# Editing a minibinder against an Actinomycetes antitoxin

One aspartate stands out on the target, an antitoxin from Actinomycetes. It sits on a helix, where an arginine, a lysine and a tyrosine of the 91-residue starting minibinder converge on it. All structures and outcomes here are computed, and none has been confirmed by experiment.

Target sequence: MGDSVSEREAQANLAKLLDQAQEGEPTAITRGGTPVAAIVPIEEYEVLEQAADELLARKALRTLAEEGAEPLATMAEVLADIFGPSATDMA

Starting design: MKLLLKSKNLRVYLTEDGNLIIFKRVKEKGKKYERHRRAIPIKSGDGYIRVYKEYDHKKKKIIKIIYRLKFKSKKEVDEFLKILEEEIKKQ

Predicted structure:
């Protein structure tokens, strides 16, 4: 991590820090000297999120194979859980 | 895994063996659900669906819900994806 800035400095210089991120230069943001977040290029964030999802999915898929066939929810029940009650009334 | 759909709180993947894996980001506080190898059982009418809840012990909250949907055919996958796309647009 190249630079770090305080929360106050980040607020004051946000446009510059965003420009730096677009050029590939991340910035860590501190509170009380402790890093708590970073400004990174959005495409790098997407890659991290997908990689994390793949690792977790691999773990979950391994567990399901070991359990065998189990009762499953209907599509309507899954949609209701994902989106709430109205998601299932038009399926 | 191939990413098929994403929104603010959902990422939907297709695995090589025809399962959908859906990650739902959850912002719940104070609940004490633990991640277990055993999924929460849900009745099924159309195939095999397993649901996991990923609990972050440091934050003491559920951070992701993972849906695994196994369909009998690609046609059913395509139909379900259309429903998901429509529901995401309602958000």
């Amino acid at each position: 991590m190249g630079d770090s800035v305080s929360e106050r400095e980040a607020q004051a210089n946000l446009a510059k820090l965003l420009d730096q991120a677009q050029e590939g230069e991340p910035t860590a943001i501190t509170r009380g000297g402790t890093p708590v977040a970073a400004i990174v290029p959005i495409e790098e964030y997407e890659v991290l999120e997908q990689a994390a999802d793949e690792l977790l999915a691999r773990k979950a898929l391994r567990t399901l194979a070991e359990e065998g066939a189990e009762p499953l929810a209907t599509m309507a029940e899954v949609l209701a859980d994902i989106f709430g009650p109205s998601a299932t009334d038009m399926a | 895994m191939k990413l098929l759909l994403k929104s603010k709180n959902l990422r939907v993947y297709l695995t090589e063996d025809g399962n959908l894996i859906i990650f739902k980001r959850v912002k719940e506080k104070g609940k004490k659900y633990e991640r277990h190898r055993r999924a929460i059982p849900i009745k099924s009418g159309d195939g095999y669906i397993r649901v996991y809840k990923e609990y972050d012990h440091k934050k003491k909250k559920i951070i992701k819900i993972i849906y695994r949907l196994k369909f009998k055919s690609k046609k059913e996958v395509d139909e379900f994806l259309k429903i998901l796309e429509e529901e995401i647009k309602k958000q």

That aspartate is target D53. The site continues along its helix through L56, A60, L61 and L64, crosses a loop around A73, and reaches another helix bearing V78, D81, I82 and F83. Every edit is to the binder and is made on the best design so far.

## L3V and R68Q

Problem: Binder L3, on strand 1, grazes target Q50, and R68, on strand 5, rests against target L61 and L64. Which binds more strongly, the starting design or one with L3V and R68Q?

Solution: The starting design is predicted to, and it stays. The variant has no reliable placement on the target. Glutamine may cover the leucines less well than arginine's long stem, though either edit could be responsible.

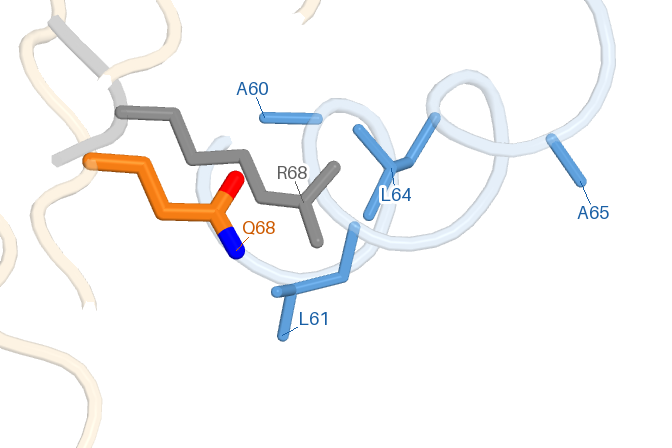
R68Q near target A60, L61 and L64, with the old side chain gray, the new one orange and target residues blue. Each close-up shows one of several predicted models, with close polar atoms joined by dashes; some don't hold up in repeat predictions, and the text doesn't count them.

## R11A and R50M

Problem: R11, on strand 2, forms salt bridges with target E49 and D53, while R50, on strand 4, lies against target L64 and L72. Are R11A and R50M bad news for binding?

Solution: Yes, predicted binding suffers, and both are dropped. No dependable pose emerges. Alanine cannot pair with the acidic patch, a plausible cost, although R50M may contribute.

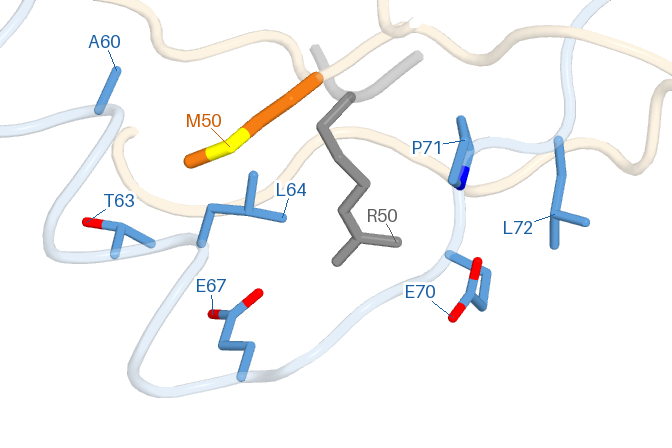
R50M near target L64, P71 and L72.

## L10R and Y13L

Problem: On strand 2, L10 packs against target I82 and F83, and Y13 hydrogen-bonds to target D53. With L10R and Y13L, would binding remain the same?

Solution: No, it is expected to decrease, so neither is kept. The pose is uncertain, but chemistry suggests two costs: a charge arrives at a greasy surface, and D53 loses a hydroxyl partner.

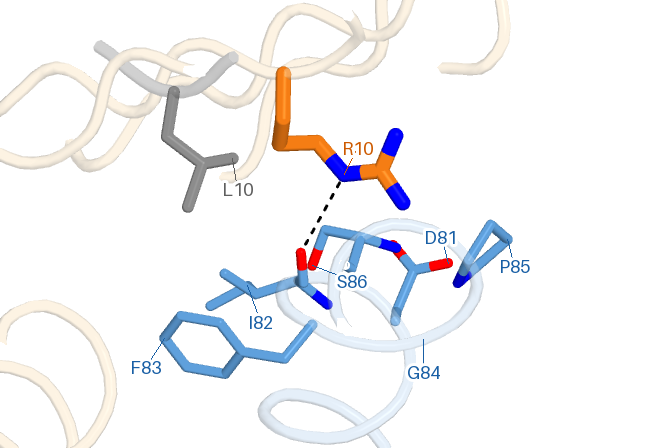
L10R near target I82 and F83.

## E28K and Y52F

Problem: E28, in a loop, has no lasting target contact, and Y52, on strand 4, leans on target A60. What verdict do E28K and Y52F earn?

Solution: Favourable: predicted binding goes up, and both are carried forward. The binder shifts, yet neither new residue touches the target steadily, so contacts do not explain the gain. Replacing an acid with a base may suit this acidic target.

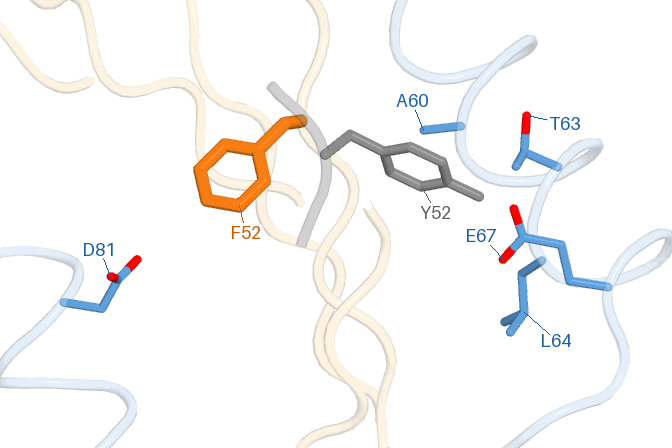
Y52F near target A60, T63 and L64.

## K6R and R68Q

Problem: K6, on strand 1, pairs with target E46, and R68 rests against target L61 and L64. Would skipping K6R with R68Q mean missing a better binder?

Solution: No, modelled binding declines, and the pair is discarded. In an altered pose, R6 pairs with target E49 instead, and Q68 meets target A60 and L61. Both designs containing Q68 lose ground, hinting that an amide suits this nonpolar patch poorly.

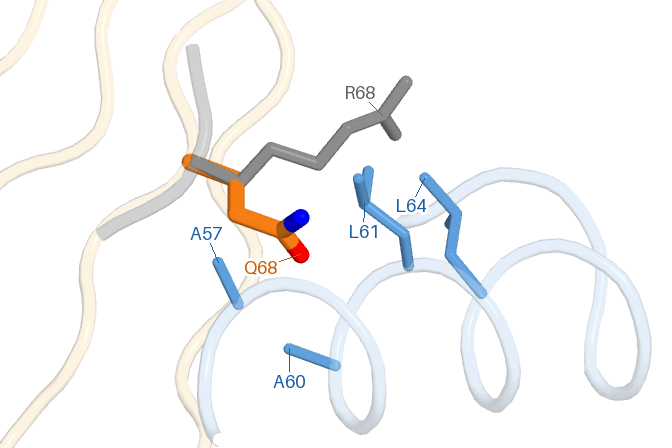
R68Q near target A60, L61 and L64.

## P41R and I42F

Problem: In a binder loop, P41 makes a backbone hydrogen bond with target A73, and I42 touches target A73 and V78. How does a design with P41R and I42F rank against the best design so far?

Solution: They look equivalent in predicted binding, so nothing is adopted. R41 keeps the backbone bond as the pose moves, and F42 meets target M75. Binder F52 gains target L56 while binder K64 loses its salt bridge to target D53, changes that may cancel.

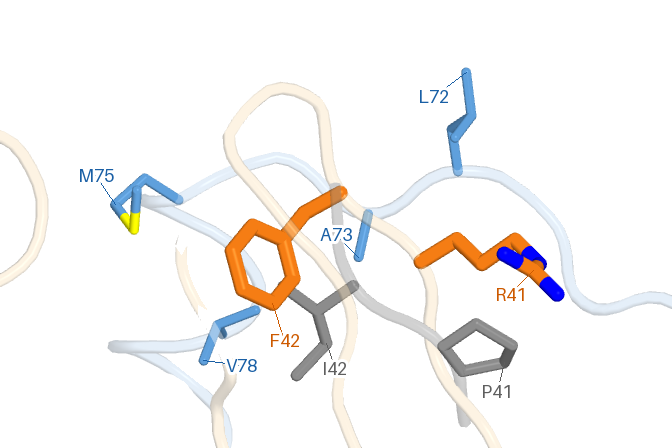
P41R and I42F near target A73, M75 and V78, with the old binder laid onto the new pose.

## I49R and K53Y

Problem: I49, in a loop, brushes target L64, and K53, on strand 4, brushes target L56, A60 and T63. Do I49R and K53Y spell trouble for binding?

Solution: Yes, computed binding falls, and both are left behind. The binder repositions, and neither new side chain holds a contact. New contacts form elsewhere, so the cause is unclear.

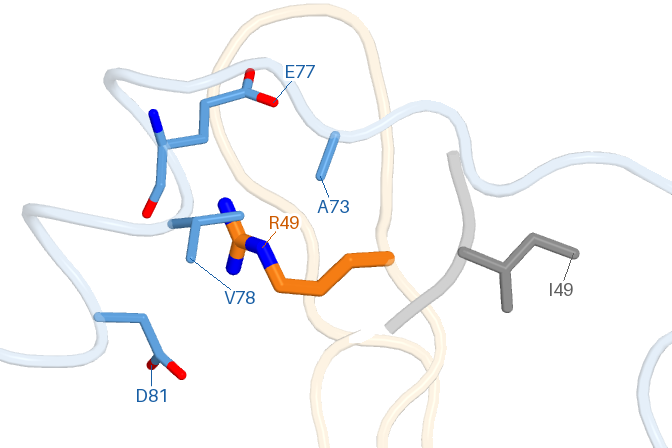
I49R near target A73, V78 and D81, with the old binder laid onto the new pose.

## P41A and I66Q

Problem: P41 bonds to the backbone of target A73, and I66, on strand 5, covers target L56. Would P41A and I66Q leave binding unchanged?

Solution: No, it is predicted to drop, and neither is kept. In a changed pose, A41 only skims target L61, and Q66 skims target T63 and E67. Binder Y67 loses its hydrogen bonds to target D81. New salt bridges appear, but apparently cannot offset the lost bonds and nonpolar packing.

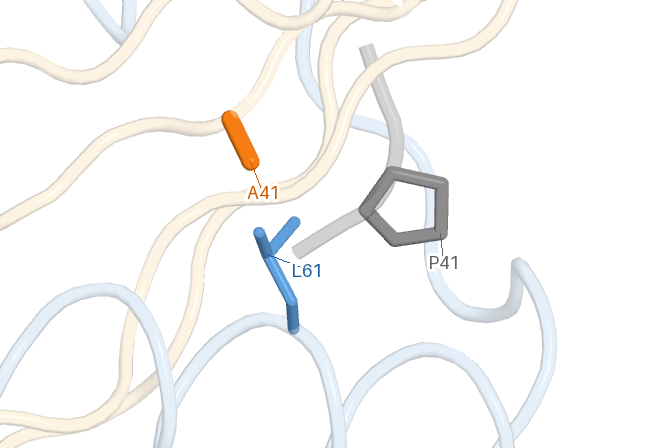
P41A near target L61, with the old binder laid onto the new pose.

## Y13F and K64E

Problem: Y13 lies against target Q50 and hydrogen-bonds to target D53, while K64, on strand 5, bridges to target E49 and D53. What is the verdict on Y13F and K64E?

Solution: Strongly unfavourable: predicted binding falls a long way, and both are dropped. No trustworthy pose remains. D53 probably loses two partners at once, as the hydroxyl disappears and an attracting charge becomes a repelling one.

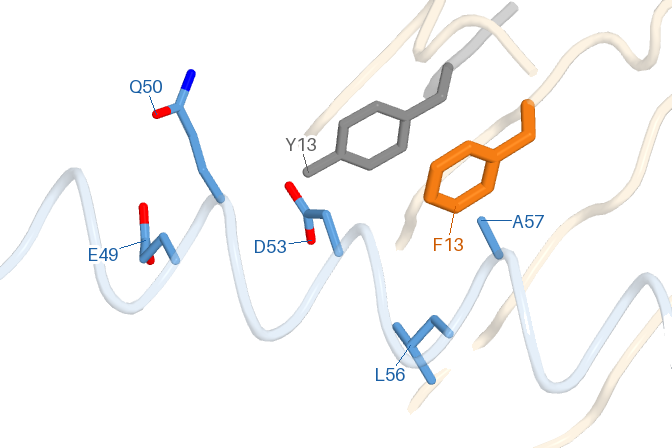
Y13F near target E49, Q50 and D53.

## K6Q and R68I

Problem: K6 pairs with target E46, and R68 lies on target L61 and L64. Would passing over K6Q and R68I forfeit a better binder?

Solution: Yes, the pair is predicted to bind better and joins the best design so far. The pose adjusts, Q6 only grazes E46, and I68 packs against target A60 and L61. The earlier Q68 reached those same residues, so isoleucine's nonpolar character may be what helps, though K6Q could share the credit.

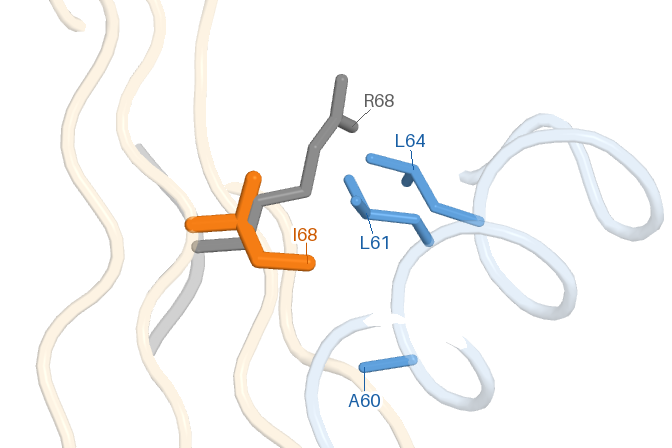
R68I near target A60, L61 and L64.

## G47A and L69V

Problem: G47, in a loop, lightly touches target P71, as L69, on strand 5, does target V78. Which binds more strongly, the best design so far or one with G47A and L69V?

Solution: The best design so far does in the prediction, and it stays. A47 gains a backbone hydrogen bond with target A73, and V69 still grazes V78. The binder shifts, and its M1 loses a backbone bond to target Q50, but the contacts give no clear cause.

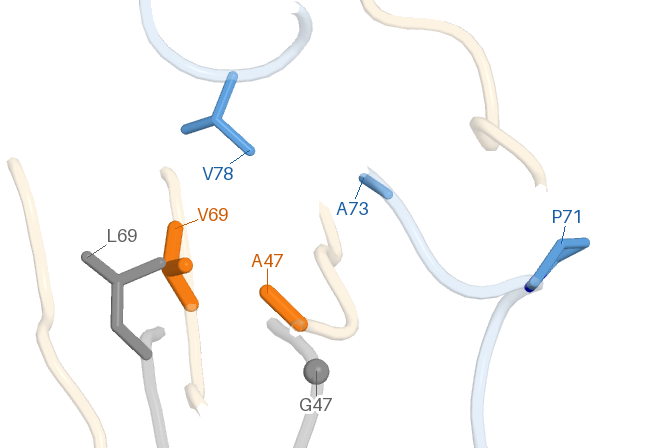
G47A and L69V near target P71, A73 and V78.

## I66Y and F71V

Problem: I66 packs against target L56 and A60, and F71, in a loop, brushes target M75. Are I66Y and F71V bad news?

Solution: Yes, modelled binding weakens, and neither is retained. V71 still brushes M75, but Y66 keeps only A60, and the displaced binder loses its K64 bridge to target D53. Like glutamine, tyrosine at 66 gives up L56, suggesting that isoleucine fits this spot better.

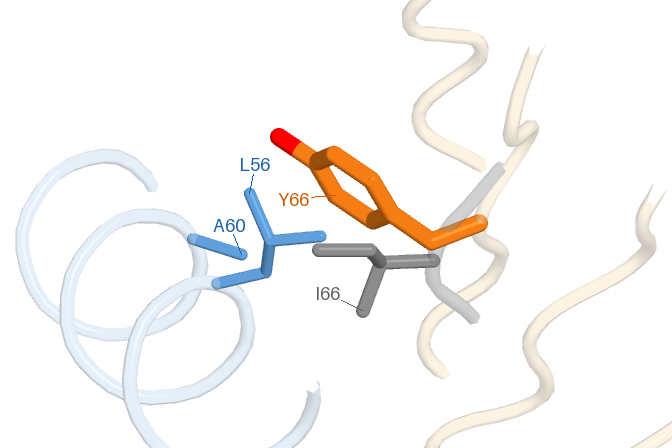
I66Y near target L56 and A60.

## K43R and I68L

Problem: K43, in a loop, touches target P71 and bonds to the backbone of target A73, while I68 covers target A60 and L61. If K43R and I68L were the only differences, would binding remain the same?

Solution: Yes, predicted binding is about level, so the best design so far stands. R43 lies against target L72 and A73, and L68 keeps isoleucine's partners while adding target L64. Both swaps preserve the chemistry, which probably explains the tie.

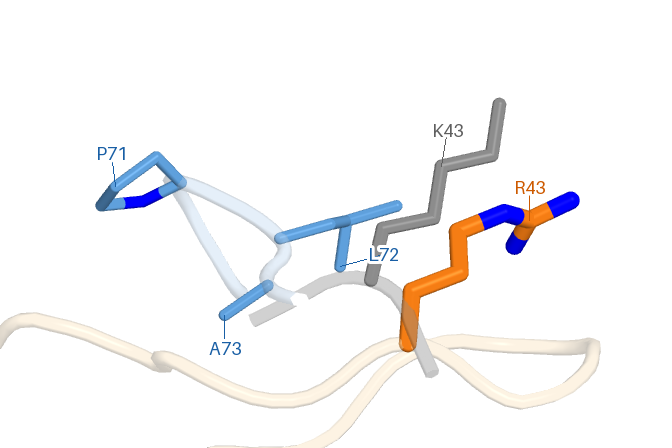
K43R near target P71, L72 and A73.

## K24P and I68Y

Problem: K24, on strand 3, hydrogen-bonds to the backbone of target D81 and I82, and I68 sits on target A60 and L61. What verdict do K24P and I68Y deserve?

Solution: Very unfavourable: computed binding drops sharply, and both are discarded. The pose changes, P24 has no stable contact, and Y68 trades A60 for target L64. Proline cannot donate hydrogen bonds and may distort the strand, while tyrosine may be too bulky.

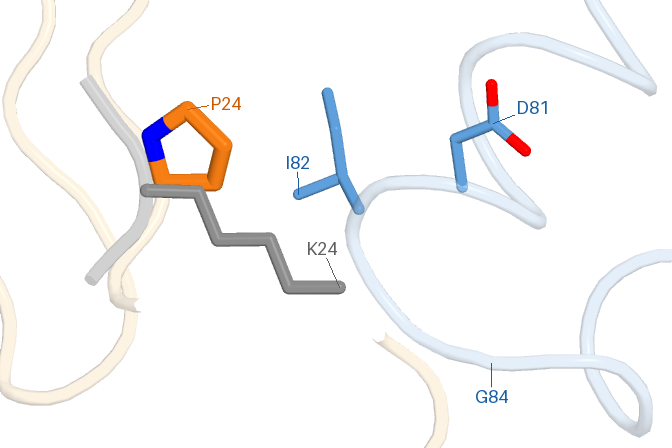
K24P near target D81 and I82.

## L3Y and Y67F

Problem: L3 skims target E46 and Q50. Y67, on strand 5, packs against target D81 and I82 and hydrogen-bonds to D81. Would omitting L3Y and Y67F mean missing a better binder?

Solution: No, binding is expected to decline, so both are left out. Y3 gains a hydrogen bond to target D53, but the binder shifts and loses contacts from M1 and R11. F67 keeps its packing without the bond to D81, a likely part of the cost.

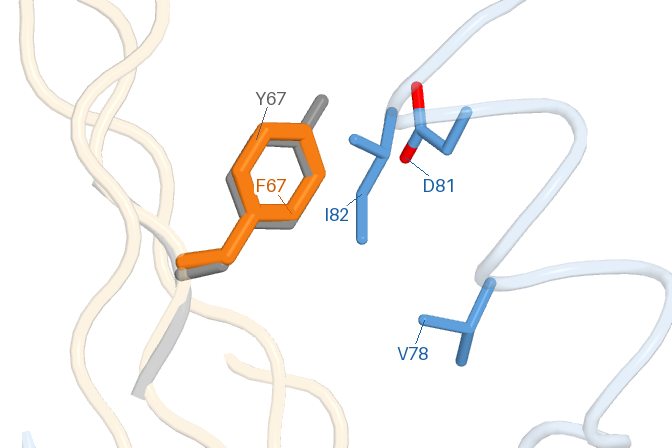
Y67F near target D81 and I82.

## R11I and E87M

Problem: R11 bridges to target E46 and D53, and E87, on the binder's helix, touches target F83. How do R11I and E87M rank against the best design so far?

Solution: The best design so far is predicted to bind more strongly and remains. In a shifted pose, M87 adds target L79, but I11 only grazes D53. Together with the R11A design, this suggests that the acidic patch needs a positive charge here.

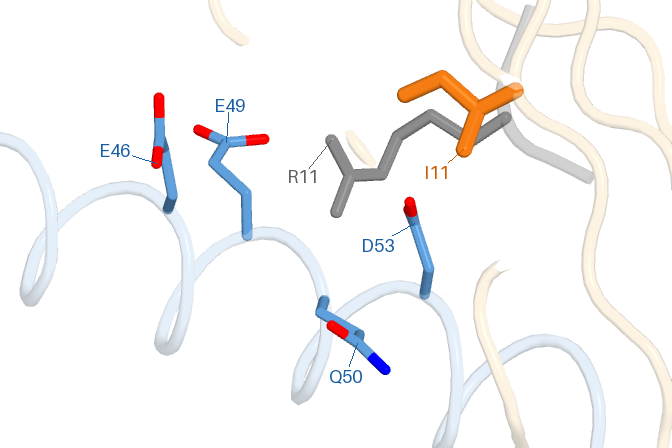
R11I near target E46, E49 and D53.

## I21T and Y48N

Problem: I21, on strand 3, packs against target A57 and L61, and Y48, in a loop, against target V78. Are I21T and Y48N bad news for binding?

Solution: No, predicted binding rises, and both are carried forward. T21 has no steady contact, but the binder resettles so that its N48 and I49 make backbone hydrogen bonds with target A73, and its I42 meets target E77 and D81. This closer loop pairing may outweigh the lost packing, though neither edit is tested alone.

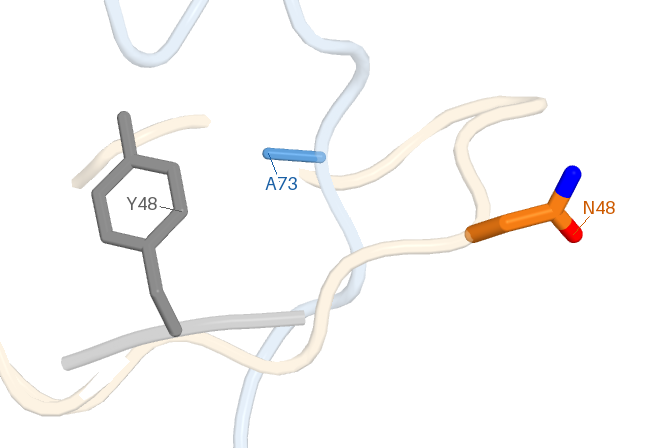
Y48N near target A73, with the old binder laid onto the new pose.

## The final design

The best design overall carries K6Q, I21T, E28K, Y48N, Y52F and R68I. It is predicted to bind far better than the start, with a confidently modelled interface.

Final sequence: MKLLLQSKNLRVYLTEDGNLTIFKRVKKKGKKYERHRRAIPIKSGDGNIRVFKEYDHKKKKIIKIIYILKFKSKKEVDEFLKILEEEIKKQ

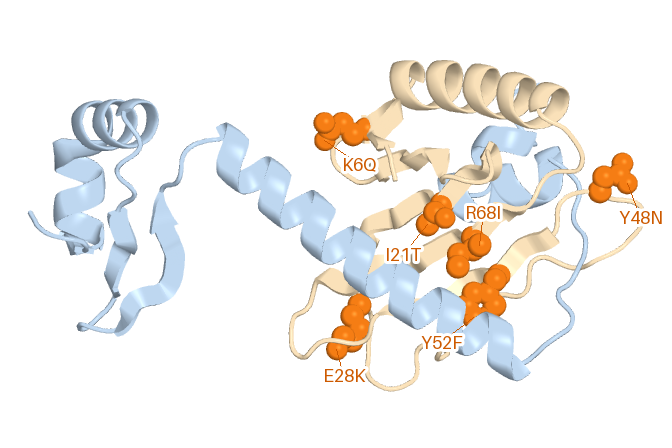
The final complex, with the target pale blue, the binder pale orange and side chains that differ from the start as orange spheres.

## What this target wants

Because edits came in pairs, these preferences are inferences. The predictions favor positive charges and hydrogen-bond donors at the target's acids: binder R11, Y13 and K64 around target D53, and binder Y67 at target D81. Binder K24 adds a bond to the backbone of target I82.

Along target L56 to L64, they favor nonpolar side chains: binder F23 and F52, isoleucine at 66, and isoleucine or leucine at 68. Binder L10, F80, I83, L84 and I88 cover the greasy surface of target M75, V78, L79, I82 and F83. The target's loop is held largely through its backbone, with binder N48 and I49 at A73 and binder V51 at P71.

The predictions argue against removing the charge at binder position 11 or the hydroxyls at 13 and 67. They also disfavor an acid at 64, a charge at 10, proline at 24, and glutamine or tyrosine at 66 or 68.